Side-chain swaps in an antibody against a YjgF-like protein

The target, a YjgF-like protein from leotiomyceta: MKAISPTRAPATIGPYVHAIVHKDLVFTTACIPLDPESMKLVPGDAETQLRRIFENLKIILGEAGTTLDRIIKQNVYLTDFEGQFEAFNKVSREYLGEHKPARATMRVLGLPKGAEMGVDVVVAMPE

The starting antibody Fv, heavy and light: VH: QVQLQQSGAELVRPGTSVKVSCKASGYLKDFPLTEWIKQRPGQGLEWIGVINTITGRTNYNEKFRVKATLTADKSSSTAYMQLSSLTSDDSAVYFCARNRFAYWGQGTLVTVSA VL: DIVMTQAAPSVPVTPGESVSISCRSSKSLGYGSRNAQLFWFLQRPGQSPQVLIYRVSNRASGVPDRFSGSGSGTAFTLRISRVEAEDVGVYYCMQSEQEPLTFGSGTRLEIK

The heavy chain meets target loops around Thr7, Arg8 and Glu37. The light chain reaches Arg8 too, along with helical Glu55, Lys58 and Glu94 and the loop residue Asp69. Numbering runs sequentially along each chain. All structures and binding effects here are computed, not measured.

Round 1. Light Y31W enlarges a ring resting on target Asp69, and light E97Y removes a salt bridge to target Lys58. Predicted affinity is lower than for the starting design. The variant has no reliable pose; the lost charge pair or the bulkier ring could be responsible.

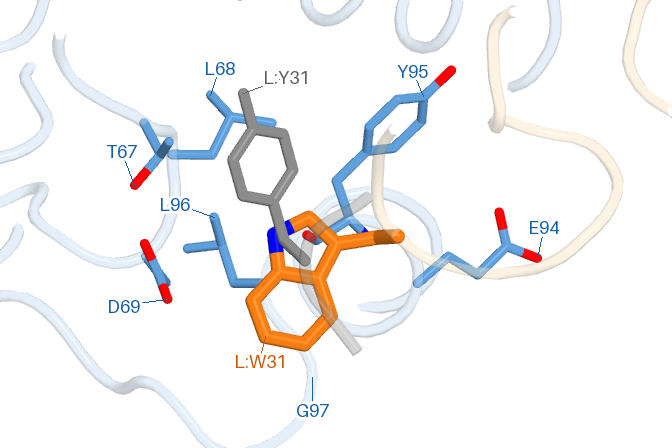
Light Y31W near target Asp69 and Tyr95, with the old side chain gray, the new one orange and target residues blue. Here and below, any dashes link polar atoms that lie close in one sampled model; the discussion ignores those that don't recur across predictions.

Round 2. Heavy F31Y and L33R alter two CDR-H1 residues that lie against target Glu37; Leu33 also touches target Thr7 and Arg8. Computed binding goes down. The placement is uncertain, but an arginine beside the target's Arg8 may be repelled.

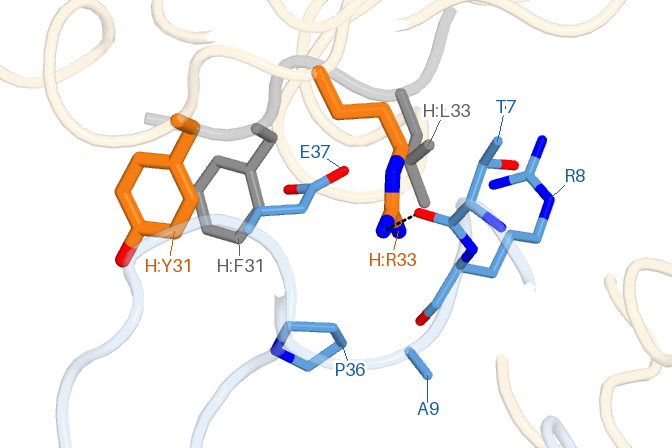
Heavy L33R and F31Y beside target Thr7, Arg8 and Glu37.

Round 3. Heavy F31S and L33Y take the ring from one Glu37 contact and put a ring at the other. This variant is expected to be a weaker binder. Its contacts cannot be trusted, though serine probably covers less of the target than phenylalanine does.

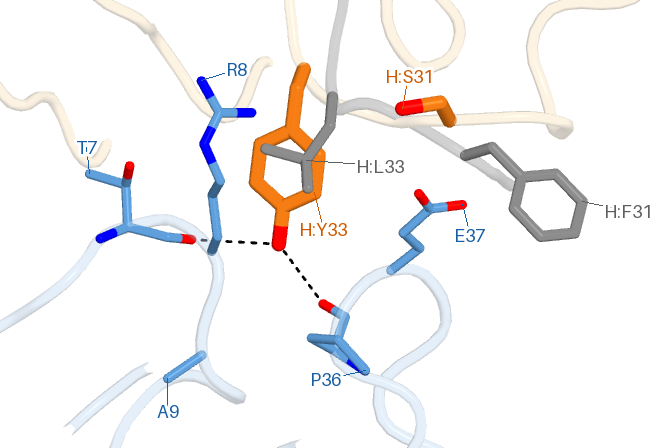
Heavy L33Y and F31S with target Arg8, Pro36 and Glu37.

Round 4. Light S33I and N35W enlarge two CDR-L1 residues. Ser33 grazes target Glu94, while Asn35 hydrogen-bonds to Glu94 and, through its backbone, to target Lys58. The pair is expected to hurt. No dependable pose emerges, and the larger, greasier side chains may fit this polar spot poorly.

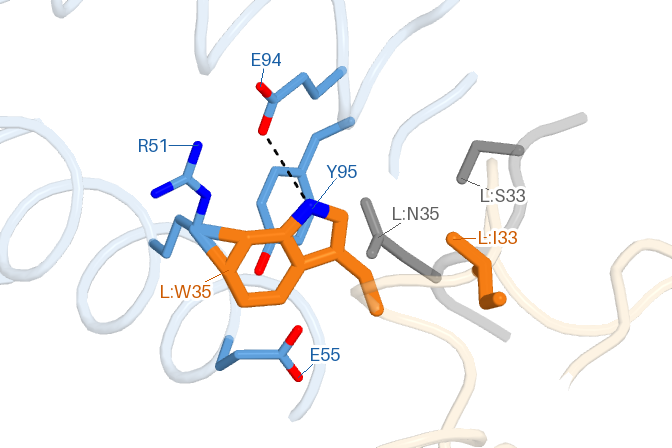
Light N35W and S33I near target Glu55, Glu94 and Tyr95.

Round 5. Heavy F31M and P32K replace neighbors that both lean on target Glu37. Predicted affinity drops, and the binding geometry is unresolved. Lysine might pair with glutamate, but trading two rings for flexible chains could loosen the loop.

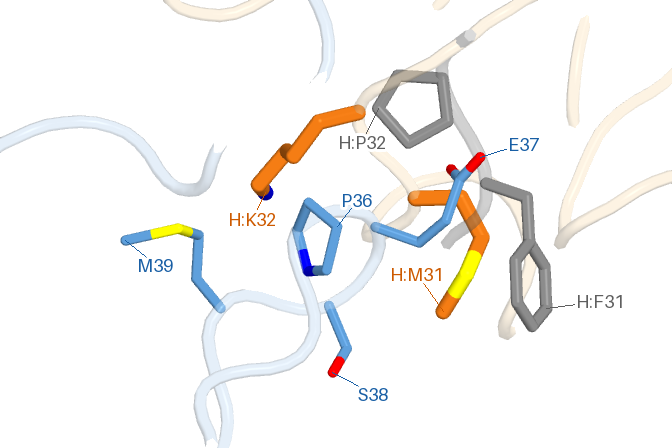
Heavy P32K and F31M beside target Pro36, Glu37 and Ser38.

Round 6. Heavy F31W expands the ring on target Glu37, and light L101D puts an acid where leucine brushes target Arg8. Computed binding falls. With no trustworthy pose, the cause is unclear, although every pair that replaces heavy Phe31 has now scored below the start.

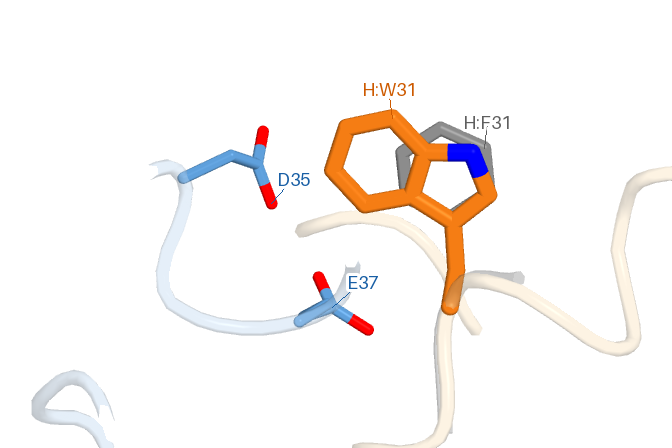
Heavy F31W near target Asp35 and Glu37, with the variant overlaid on the earlier design's pose.

Round 7. Heavy E35I removes a salt bridge to target Arg8, and heavy N59K replaces a hydrogen-bond partner of target Thr7. A weaker binder is expected. The model cannot place it firmly, but exchanging a negative charge for a positive one near Arg8 is plausibly unfavorable.

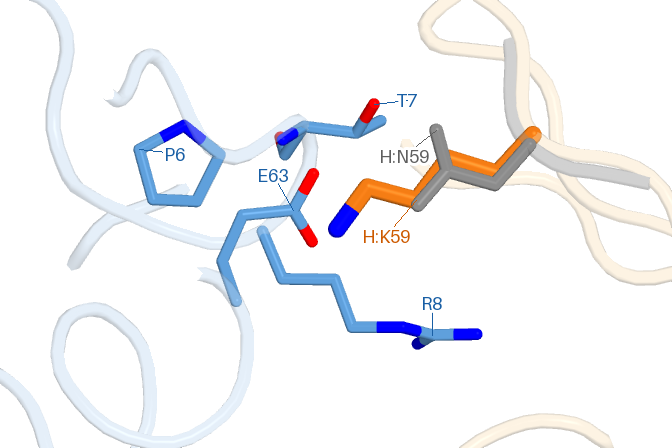
Heavy N59K near target Thr7 and Arg8, superimposed on the earlier design's pose.

Round 8. Heavy N52T changes a residue in faint contact with target Thr7, and light N35S shortens the one bonded to target Glu94. Predicted affinity is lower. The pose is doubtful; serine may be too short to reach the glutamate.

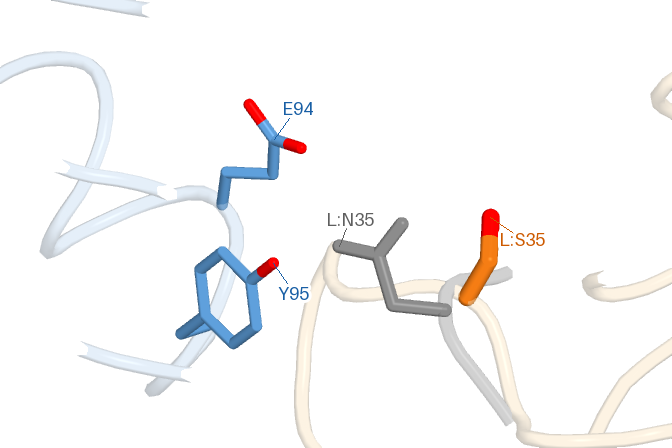
Light N35S by target Glu94 and Tyr95, shown on the earlier design's pose.

Round 9. Heavy L33K puts a charge on the residue touching target Thr7, Arg8 and Glu37, while light E97Q neutralizes the partner of target Lys58. Together they are expected to hurt. No firm pose results, but the likely costs echo earlier rounds: a cation near Arg8 and a lost salt bridge.

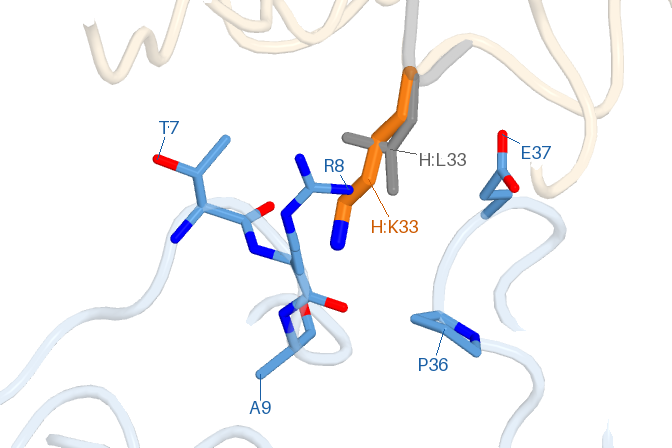
Heavy L33K among target Thr7, Arg8 and Glu37, overlaid on the earlier design's pose.

Round 10. Light N35H replaces the asparagine bonded to target Glu94 and Lys58. Light E99D shortens a CDR-L3 acid that pairs with target Arg8 but lies near target Glu63. Computed binding goes up, making this the best design so far. His35 keeps the hydrogen bonds and adds packing against Glu94 and target Tyr95. Asp99 retains both the salt bridge and the like-charged neighbor, while heavy Val50 settles against Thr7 and light Leu101 against Arg8. Histidine may offer more surface than asparagine or serine without tryptophan's bulk, though either swap could supply the gain.

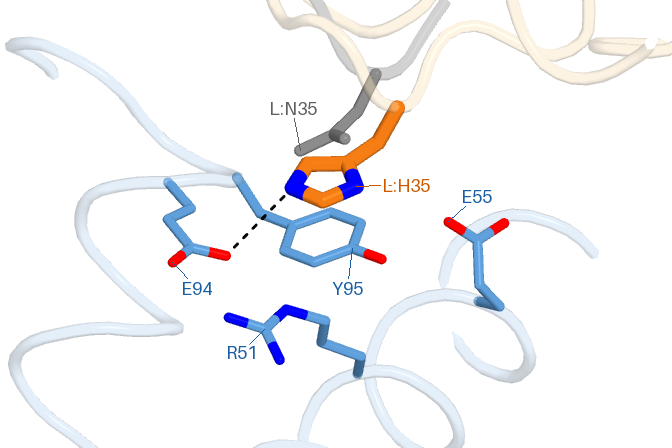
Light N35H beside target Glu55, Glu94 and Tyr95.

Round 11. Heavy E35W replaces the glutamate paired with target Arg8, and heavy I51Q alters a residue with no lasting target contact. Predicted affinity is far lower than for the best design so far, and the pose is unreliable. As in round 7, Arg8 loses a counter-charge; a polar residue at heavy 51 might also unsettle the antibody's own packing.

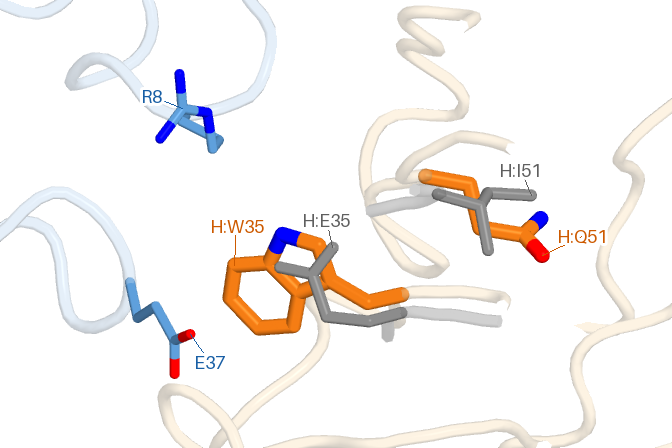
Heavy E35W and I51Q with target Arg8 and Glu37.

Round 12. Heavy L33F puts a ring where leucine touches target Thr7, Arg8 and Glu37, and light Q37N shortens an amide bonded to target Glu55. The variant is expected to be a stronger binder and becomes the best design so far. Phe33 trades Thr7 for target Pro36, keeping its other packing and its backbone hydrogen bond to Glu37. Asn37 still bonds to Glu55. Heavy Val50 leaves Thr7, and light Asp99 is no longer close to target Glu63. Ring packing on proline or reduced repulsion could explain the improvement.

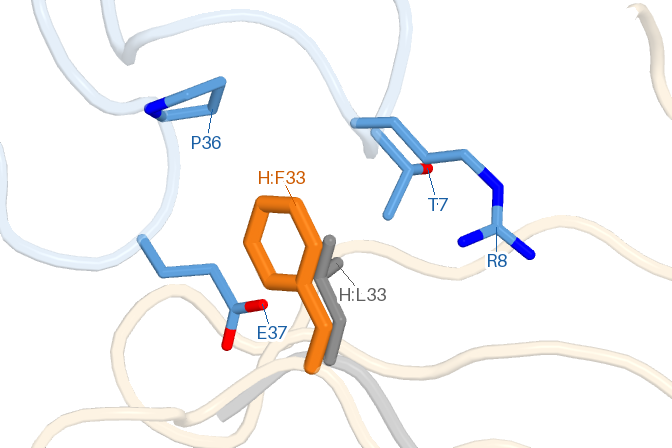
Heavy L33F among target Thr7, Arg8, Pro36 and Glu37.

Round 13. Heavy F33Y adds a hydroxyl to the ring on target Arg8, Pro36 and Glu37. Heavy R100K changes a CDR-H3 arginine that now pairs with target Asp35, close to target Arg52. Computed binding goes down. Yet Tyr33 keeps the packing and gains a hydrogen bond to the Pro36 backbone, Lys100 pairs with Glu37 instead, and light Gln98 meets target Gly62. These contacts do not readily explain the decline, though losing the Asp35 pairing may matter.

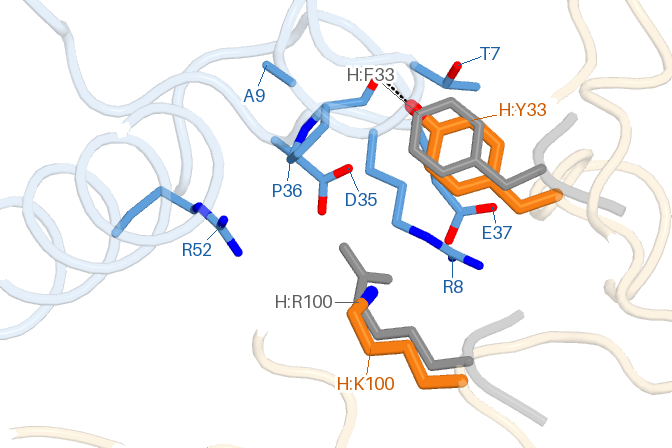
Heavy F33Y and R100K with target Arg8, Asp35, Pro36, Glu37 and Arg52.

Round 14. Heavy F33L undoes the ring that reaches target Pro36, and light R34I removes a positive charge near target Arg51. Predicted affinity is about the same, so neither swap is kept. Leu33 returns to target Thr7, and Ile34 just grazes target Glu94. Light Ser33 bonds to the Glu94 backbone, while light Tyr31 gains target Thr67 but loses its Asp69 hydrogen bond and Tyr95 packing. Either leucine serves about as well as phenylalanine, or the swaps offset each other.

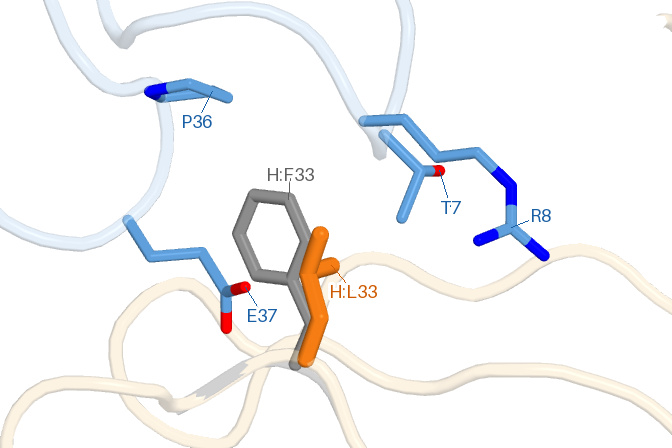
Heavy F33L beside target Thr7, Arg8, Pro36 and Glu37.

Round 15. Light Y31L replaces a tyrosine that hydrogen-bonds to target Asp69 and rests on it and Tyr95. Light Q98L changes a residue without a persistent target contact. Computed binding goes up sharply, and both swaps are kept. Leu31 lies against target Lys58, Gly62 and Thr67, and its backbone hydrogen-bonds to that of target Leu68. Leu98 also covers Gly62, and light Ser33 now meets Tyr95. Glycine's lack of a side chain probably lets compact nonpolar groups nestle against the helix, although the two leucines' shares cannot be separated.

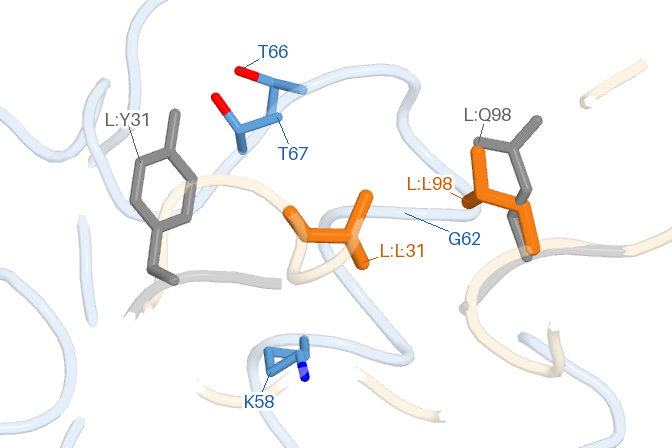
Light Y31L and Q98L near target Lys58, Gly62 and Thr67, with the old binder overlaid on the new pose.

The round 15 design is the best overall, with a confidently modelled interface and far higher predicted affinity than the start. It carries heavy L33F and light Y31L, N35H, Q37N, Q98L and E99D.

Its sequence: VH: QVQLQQSGAELVRPGTSVKVSCKASGYLKDFPFTEWIKQRPGQGLEWIGVINTITGRTNYNEKFRVKATLTADKSSSTAYMQLSSLTSDDSAVYFCARNRFAYWGQGTLVTVSA VL: DIVMTQAAPSVPVTPGESVSISCRSSKSLGLGSRHANLFWFLQRPGQSPQVLIYRVSNRASGVPDRFSGSGSGTAFTLRISRVEAEDVGVYYCMQSELDPLTFGSGTRLEIK

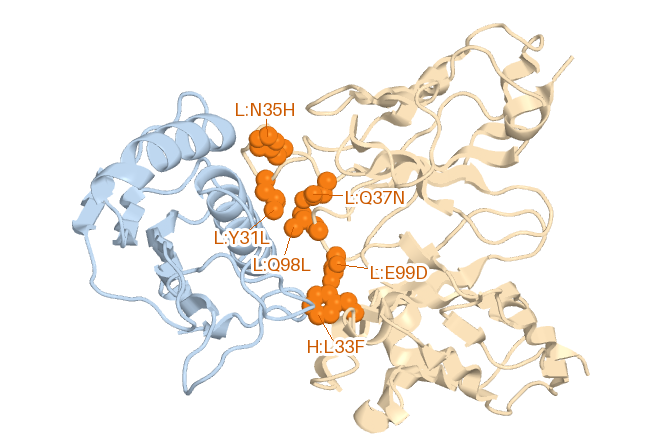
The final complex, with the target pale blue, the binder pale orange and side chains that differ from the start as orange spheres.

Against this target, the predictions favor nonpolar packing framed by matched charges, with the caution that every swap was tested in a pair. Leucines at light 31 and 98 suit the surface around target Gly62. Histidine at light 35 serves target Glu94 and Tyr95, and an amide at light 37 serves Glu55. Heavy Phe31 and Pro32, with phenylalanine or leucine at heavy 33, cover target Glu37. Acids at heavy 35 and light 99 hold target Arg8, light Glu97 pairs with Lys58, and heavy Arg100 pairs with Asp35. The predictions argue against removing those acids, placing a positive charge at heavy 33, or introducing tryptophan at heavy 31 or 35 or light 31 or 35.